Antibody variants against a family I36 peptidase inhibitor

How does an antibody hold a surface where arginines and aspartates lie side by side, mixed with aromatic rings and stretches of backbone? A charge that suits one residue may repel its neighbor, and a buried polar group needs a partner to replace the water it loses. This site, on an Actinomycetes protein of peptidase inhibitor family I36, poses that problem.

The target sequence, possibly one domain of the protein: MRLISRAATFGTALATAVAATIVFAGSPASAAGGYWAPSCDAGRACIRLSGGRQGPGGAVWNLDGCGYHTIKDHYDFGWAHGNAFDVKYADGRWDRVQPNSGRGLDGNNLVTGVEVLC

The starting antibody Fv: VH: EVQLVQSGAEVKKPGESLKISCKGSGYSFTSGGIGWVRQMPGKGLEWMGDISLYYSYTTYSEKFKVQVTISADKSISTAYLQWSSLKASDTAMYYCARTGYISDSDYVNLFLYWGQGTLVTVSS VL: DIVMTQTPLSLSVTPGQPASISCRSSQSLVEGEDYKNLHWYLQKPGQSPQLLIYKVSDRFSGVPDRFSGSGSGTDFTLKISRVEAEDVGVYYCSQKMNGLATFGQGTKVEIK

The two are predicted to dock like this:
């Protein structure tokens, strides 16, 4: 999306509302728990897909919001900014990503949830 | 007292099949991974691949991907390394190693505990 | 693959003297701002490898404080401040970033 944007947001139907293209859904609409990107955006808690796999916009899931996120996949790195978060594995193990740090995660262990501590 | 106990030494001829084992004990959970590492006589360490005991999720070194099969039986906490047709160049020591939970909440991507090794000799 | 290059490949040390082993990686082993993915193993004669130092500088349980590690980016060093007879063996640097492991060639340390 960003790659193809033109200076205009478009002289036709894009006056703003920016509708189709950038369409910023409010937080409730993006309460799908986050978005894929190539990197962890500033201020976000993030987890990276293991094994070189890619999501629709990149390998890094940028989490939206505090609290518990149900997730069911494998991740091999995590980044925190202002808030620590816990990565919870199916076998009862877990890792905490401390505020303003990154750490490796067990890419061989199924993640079942992430809890962002706010 | 985490232990990885490997099956005993093997003497084989070229063309024979072989399956060696690595059984874990002394740890309360079988999650994470078991890796296999080859050491040819007088040589260094070479990673061959990993397997998750719980999910059978396997990652291979590109060098070994078509040469061996890594498998597991999670009900008995055992990983396996298998050849369908051995070559003399497969003569080596083979180690299994558990990946690195420093504690239940501190994973590091490394090999923490190692088995005693299985010597495989392939000669006519 | 991330190539790990150790120097020297062999080291003969008078007991009580220091030793230093260099490890260079073909790409950075630092992720995030400061997460360092470089580990050291020791294989004593006739034994399996054992973890010595992880994340560049953290000593594993039971490792004497005469062992220390340093470095960042692509250049890393293991130091032994005073080599003892029990330190004989082959030292390997290693990474397993992104789940694909590689080892350096090994540095054999001997007492002369």
């Amino acid at each position: 999306m960003r790659l193809i944007s033109r200076a205009a947001t478009f002289g036709t139907a894009l006056a703003t509302a920016v509708a189709a293209t950038i369409v910023f859904a409010g937080s409730p609409a993006s309460a799908a728990g986050g978005y894929w990107a190539p990197s962890c955006d500033a201020g976000r808690a993030c987890i990276r897909l293991s094994g070189g796999r890619q999501g629709p916009g990149g390998a890094v899931w940028n989490l939206d919001g505090c609290g518990y996120h149900t997730i069911k996949d494998h991740y091999d790195f995590g980044w925190a900014h202002g808030n620590a978060f816990d990565v919870k594995y199916a076998d009862g193990r877990w890792d905490r990503v401390q505020p303003n740090s990154g750490r490796g995660l067990d890419g061989n262990n199924l993640v079942t949830g992430v809890e962002v501590l706010c | 007292e985490v232990q990885l106990v490997q099956s005993g030494a093997e003497v084989k001829k070229p063309g024979e099949s072989l399956k060696i084992s690595c059984k874990g004990s002394g740890y309360s959970f079988t999650s994470g991974g078991i890796g296999w590492v080859r050491q040819m006589p007088g040589k260094g360490l070479e990673w061959m691949g990993d397997i998750s005991l719980y999910y059978s999720y396997t990652t291979y070194s590109e060098k070994f991907k078509v040469q061996v099969t890594i498998s597991a039986d999670k009900s008995i906490s055992t990983a396996y390394l298998q050849w369908s047709s051995l070559k003399a160049s497969d003569t080596a020591m083979y180690y299994c190693a558990r990946t690195g939970y420093i504690s239940d909440s501190d994973y590091v991507n490394l090999f923490l505990y190692w088995g005693q090794g299985t010597l495989v000799t392939v000669s006519s | 693959d991330i190539v790990m290059t150790q120097t020297p490949l062999s080291l003969s040390v008078t007991p009580g003297q220091p030793a230093s082993i260099s490890c260079r990686s073909s790409q950075s082993l630092v992720e995030g701002e400061d997460y360092k993915n470089l580990h050291w193993y020791l294989q004593k004669p006739g034994q399996s490898p054992q973890l010595l130092i992880y994340k560049v500088s953290d000593r594993f349980s039971g490792v004497p404080d005469r062992f220390s590690g340093s470095g960042s980016g692509t250049d890393f060093t293991l130091k032994i401040s005073r080599v003892e007879a029990e330190d004989v063996g082959v030292y390997y640097c290693s990474q397993k970033m992104n789940g694909l492991a590689t080892f350096g060639q090994g540095t054999k340390v001997e007492i002369k």

All structures and binding outcomes here come from a prediction model, and none was measured in an experiment. Residues are numbered sequentially along each chain, not by an antibody scheme. Each variant is built on and compared with the current lead, which is at first the starting design.

Q: What does heavy-chain S105D do in CDR-H3?

A: It gives a far poorer predicted binder. The serine rests against target W94, whereas the aspartate variant cannot be placed reliably. Heavy-chain D104 and D106 flank this position and target D95 is nearby, so another acid may crowd too much negative charge together. The starting design stays.

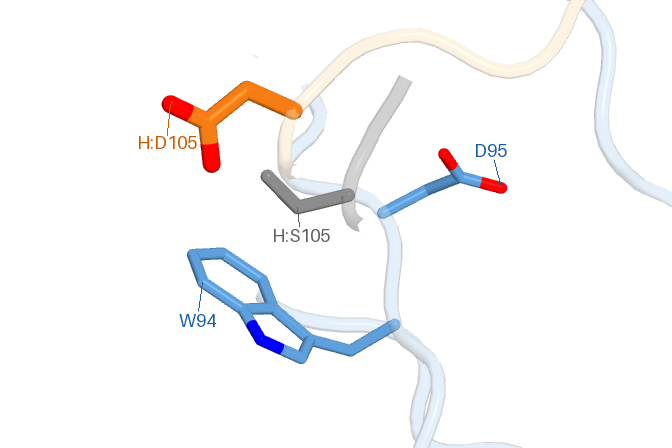
Heavy-chain S105D laid onto the earlier pose near target W94 and D95, with the old side chain gray, the new one orange and target residues blue. Throughout, dashed lines are the polar contacts of just the one model drawn; only those that persist from model to model count as bonds in the text.

Q: How does heavy-chain S31F/S105N fare?

A: Predicted affinity is higher, and this becomes the current lead. In CDR-H1, S31 hydrogen-bonds to target D91 and R93, while F31 lies against R93. N105 keeps the contact with target W94 and adds a hydrogen bond to its backbone. The antibody moves, bringing heavy-chain Y54 onto target A90 and D91 and breaking the backbone bond between heavy-chain D104 and target W94. A neutral amide plausibly suits this acidic neighborhood, but neither swap can be credited alone.

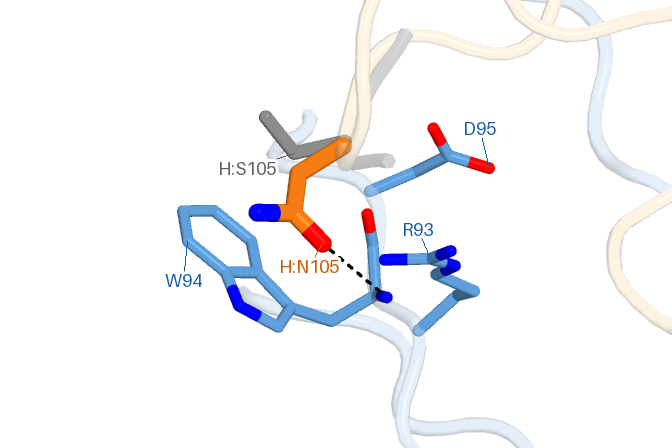
Heavy-chain S105N beside target R93, W94 and D95.

Q: What about heavy-chain G33S/N105S?

A: Predicted binding is about level, so the current lead is kept. S33 in CDR-H1 grazes target N108, where glycine has no lasting contact. S105 still meets target W94 but lacks the bond to its backbone. As the antibody resettles, heavy-chain F31 leaves target R93 for A90, N109 and L110, and heavy-chain Y54 loses its contacts. These changes may simply cancel.

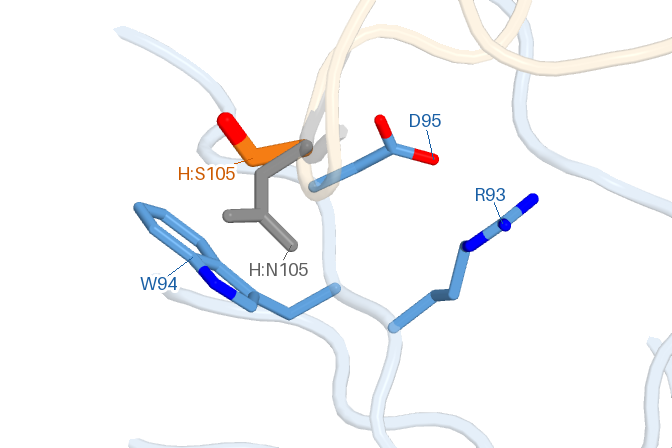
Heavy-chain N105S with target R93, W94 and D95.

Q: What comes of heavy-chain T99I/N105S?

A: It is a predicted loss and is set aside. I99 in CDR-H3 gains only a faint contact with target N108. S105 gives up target W94 and merely brushes R103, while heavy-chain F31 and Y54 lose their contacts in an altered pose. Little replaces what is lost, which may account for the result.

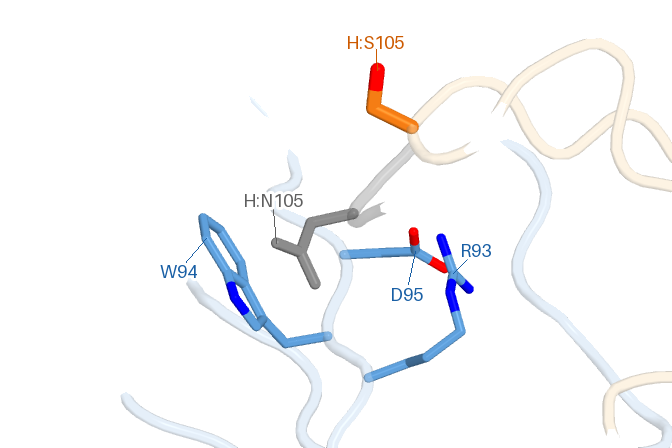
Heavy-chain N105S near target R93, W94 and D95.

Q: And heavy-chain G33S/T99I?

A: This pair is superior by the score and joins the current lead. S33 only skims target N108, and position 99 has no consistent contact before or after. Elsewhere, heavy-chain Y101 gains target Y89, and heavy-chain D104 settles against target R93 and regains its backbone bond to W94, although heavy-chain F31 and Y54 lose their contacts. The swaps may act by shaping CDR-H3. Neither gives a gain alongside N105S, so they may need each other, or N105S may mask their benefit.

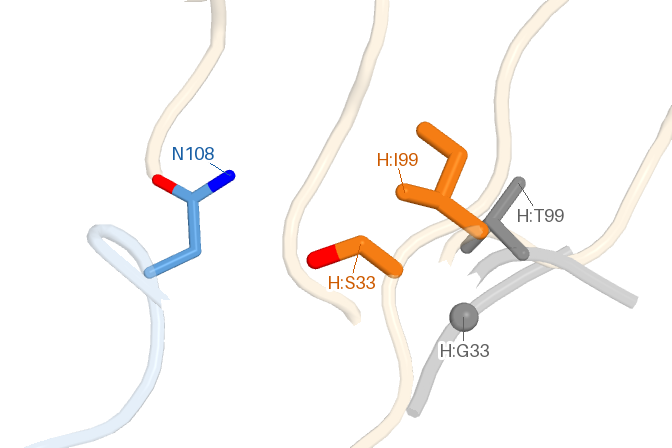
Heavy-chain G33S/T99I with target N108.

Q: What happens with heavy-chain Y101Q/D106R?

A: Predicted affinity is far lower, with no dependable model of the complex, and both swaps are dropped. Heavy-chain Y101 fits against target Y89, R93 and D106 and hydrogen-bonds to target D106 and N109. Heavy-chain D106 forms a salt bridge with target R103 and a backbone hydrogen bond with D95. Glutamine lacks the broad ring, and arginine would face another positive charge, so either could be responsible.

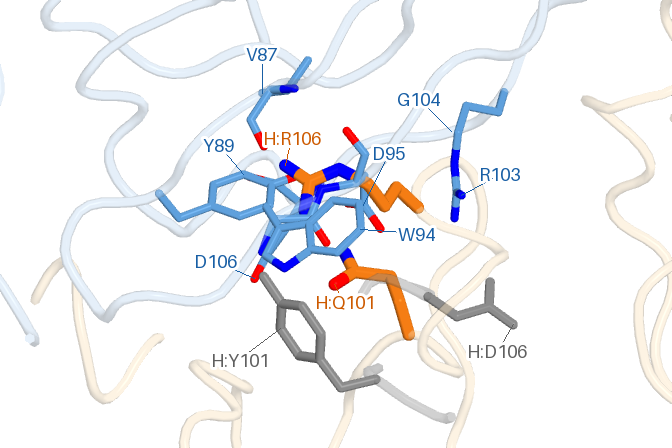
Heavy-chain Y101Q/D106R laid onto the earlier pose, among target residues including Y89, D95, R103 and D106.

Q: How does heavy-chain D104E/N105S compare?

A: It is a much poorer predicted binder, and the current lead stands. E104 keeps the salt bridge to target R93 and the backbone bond to W94 but no longer nestles against R93. S105 still touches target W94. Heavy-chain D106 loses its backbone bond with target D95, and light-chain Y35 loses target G102. Glutamate's extra carbon may push the loop out of register, though its effect is not separated from that of N105S.

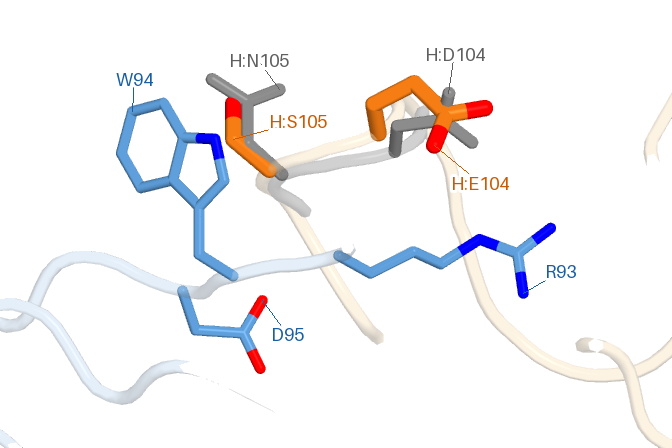
Heavy-chain D104E/N105S beside target R93, W94 and D95.

Q: What does light-chain G32K/D34T do in CDR-L1?

A: It brings a large predicted loss and is not kept. G32 lightly contacts target F77 and W79, and D34 lightly contacts target S101 and G102. The variant has no trustworthy pose to inspect. Possibly the loop needs glycine's small size or flexibility, or the more positive charge sits badly near the target's arginines.

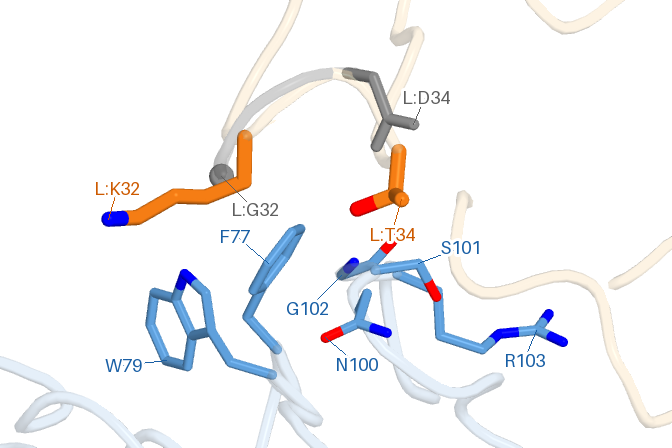
Light-chain G32K/D34T laid onto the earlier pose, with target residues including F77, W79, S101 and G102.

Q: What is the effect of light-chain E31D?

A: The variant is far inferior by the score, leaving the current lead in place. Both acids pair with target R48 and lie against F77. With aspartate, however, the antibody repositions: heavy-chain Y101 loses target Y89, and heavy-chain D104 loses its packing and salt bridge with target R93. The shorter side chain may preserve its own ion pair at the expense of the heavy chain's fit.

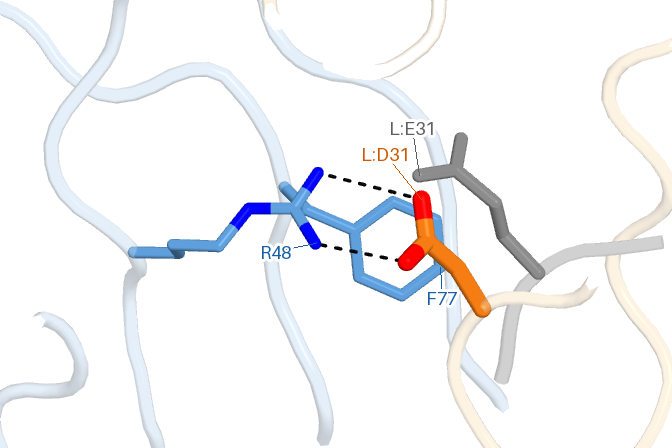
Light-chain E31D with target R48 and F77.

Q: How does light-chain K96R fare in CDR-L3?

A: Predicted affinity is much lower, so lysine stays. Neither residue makes a sustained contact with the target. Yet the binding position changes, costing heavy-chain D106 its backbone bond with target D95 and light-chain Y35 its contact with target G102. The bulkier arginine may disturb neighboring loops.

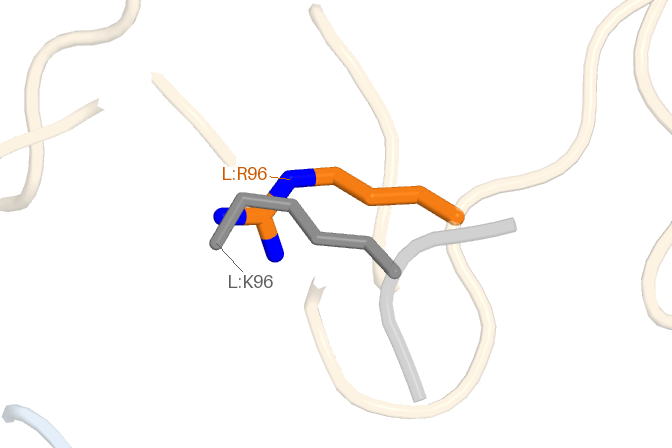
Light-chain K96R, with no target residue near enough to draw.

Q: What about light-chain V56A in CDR-L2?

A: It makes a better predicted binder, which becomes the current lead. Neither valine nor alanine engages the target. The antibody reorients, and in CDR-H2, heavy-chain Y55 gains a hydrogen bond to target N109 while heavy-chain Y57 comes against target N108. The effect appears indirect, and the contacts do not show how the smaller side chain produces it.

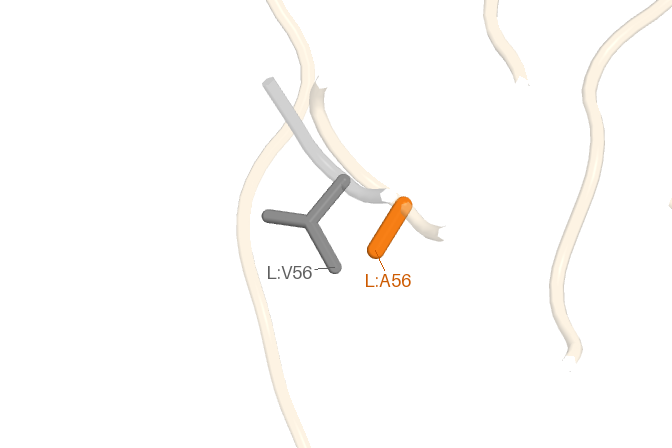
Light-chain V56A, with no target residue close enough to show.

Q: What follows from heavy-chain D106Y?

A: It is a predicted loss, and aspartate is retained. Tyrosine keeps the backbone bond with target D95 and removes the close approach of two negative charges there, but it only leans on target R103, where aspartate forms a salt bridge. Heavy-chain Y54 gains target D91, and heavy-chain Y101 loses target Y89. The ion pair seems to be worth more than relief from the repulsion.

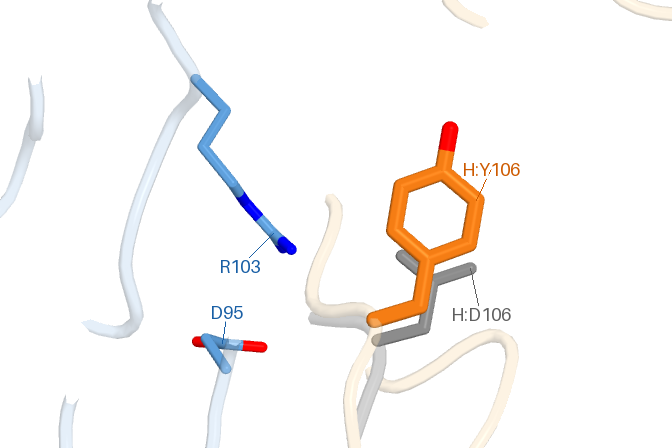
Heavy-chain D106Y beside target D95 and R103.

Q: What happens when heavy-chain F29L accompanies light-chain E31D?

A: The result is a far poorer predicted binder, and neither swap is adopted. Heavy-chain position 29, in CDR-H1, has no regular target contact either way, and light-chain D31 retains target R48 and F77. The antibody slides, taking heavy-chain Y54 and Y55 toward target D91 and A90. Hydrogen bonds from heavy-chain Y55 to the target L110 backbone and from heavy-chain Y57 to target H74 disappear. E31D alone also gives a large predicted loss, making it the likelier cause, though F29L may contribute.

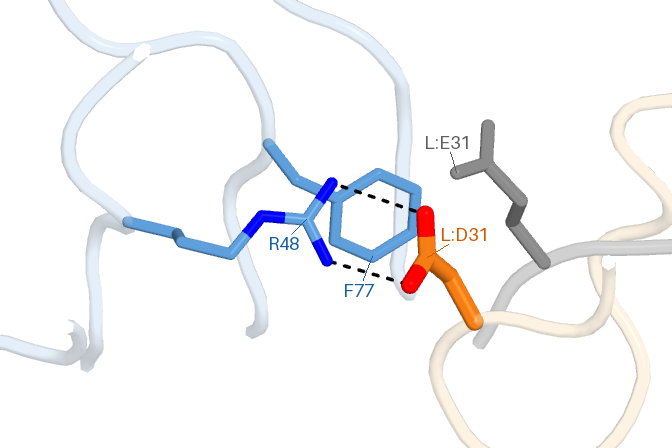
Light-chain E31D near target R48 and F77.

Q: How does heavy-chain Y55F/R98Y compare?

A: Predicted affinity falls sharply, and the current lead is unchanged. F55 still covers target N108, N109 and L110 but lacks tyrosine's hydrogen bonds to N109 and the L110 backbone. R98Y, in CDR-H3, removes a positive charge near target R93 and adds no stable contact. Heavy-chain D104 also loses its salt bridge to target R93 and its backbone bond to W94, and heavy-chain Y57 leaves target N108. The missing hydroxyl, a loss of loop support from R98, or both could explain this.

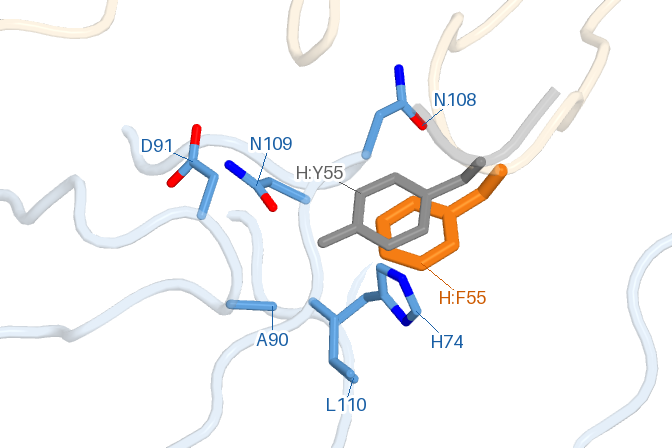
Heavy-chain Y55F among target residues including N108, N109 and L110.

Q: What does heavy-chain Y107R do?

A: It is far inferior by the score and is discarded. Y107 lies against target L105 and D106 and makes backbone hydrogen bonds with target D95 and R103. The arginine variant yields no reliable arrangement. A flexible, positive side chain probably substitutes poorly for a ring so near target R103.

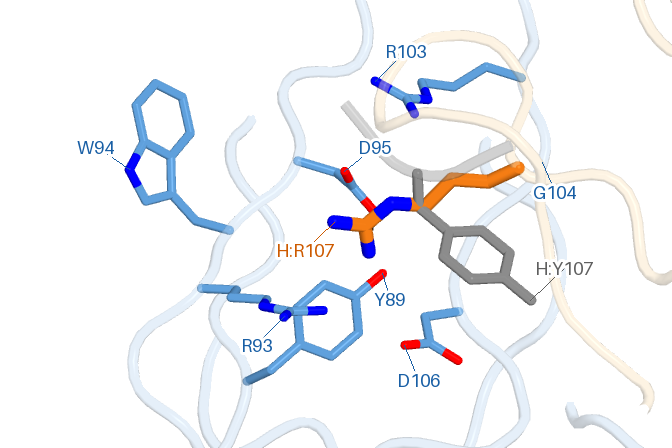
Heavy-chain Y107R laid onto the earlier pose, with target residues including D95, R103 and D106.

The best design overall carries heavy-chain S31F/G33S/T99I/S105N and light-chain V56A. It is a far better predicted binder than the start, and its interface is modelled with confidence.

Its sequence: VH: EVQLVQSGAEVKKPGESLKISCKGSGYSFTFGSIGWVRQMPGKGLEWMGDISLYYSYTTYSEKFKVQVTISADKSISTAYLQWSSLKASDTAMYYCARIGYISDNDYVNLFLYWGQGTLVTVSS VL: DIVMTQTPLSLSVTPGQPASISCRSSQSLVEGEDYKNLHWYLQKPGQSPQLLIYKASDRFSGVPDRFSGSGSGTDFTLKISRVEAEDVGVYYCSQKMNGLATFGQGTKVEIK

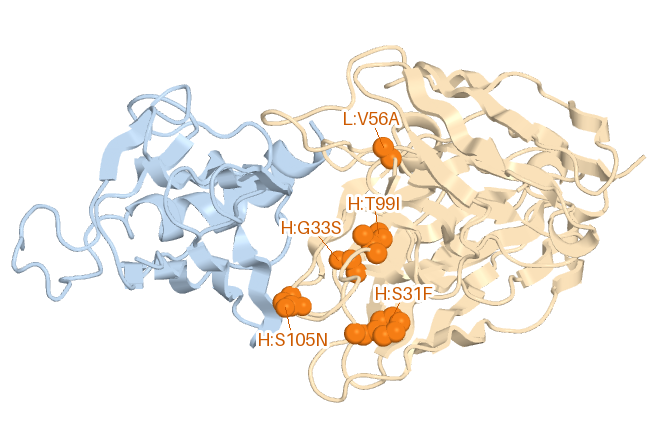
The whole final complex, with the target pale blue, the binder pale orange and side chains that differ from the start as orange spheres.

What does this target want from a binder? The predictions favor a CDR-H3 with short acids and tyrosines. Heavy-chain D104 and D106 pair with target R93 and R103, with a neutral residue between them, asparagine in the best design, against target W94. Heavy-chain Y101 and Y107 supply both ring surface and hydrogen bonds.

Around this core, the predictions favor tyrosines at heavy-chain 55 and 57, facing target N108 to L110 and H74. They also favor the full reach of light-chain E31 toward target R48, while light-chain Y35 covers target F77 and G102 to G104. Away from direct contact, they prefer alanine at light-chain 56 and lysine at light-chain 96.

The changes they disfavor are a third acid at heavy-chain 105, loss of the acid at heavy-chain 106, and new positive charges near the target's arginines, though some of that evidence comes from paired swaps. Even swaps that preserve charge deserve caution, because a side chain can keep its own contacts while others are lost across the modelled interface.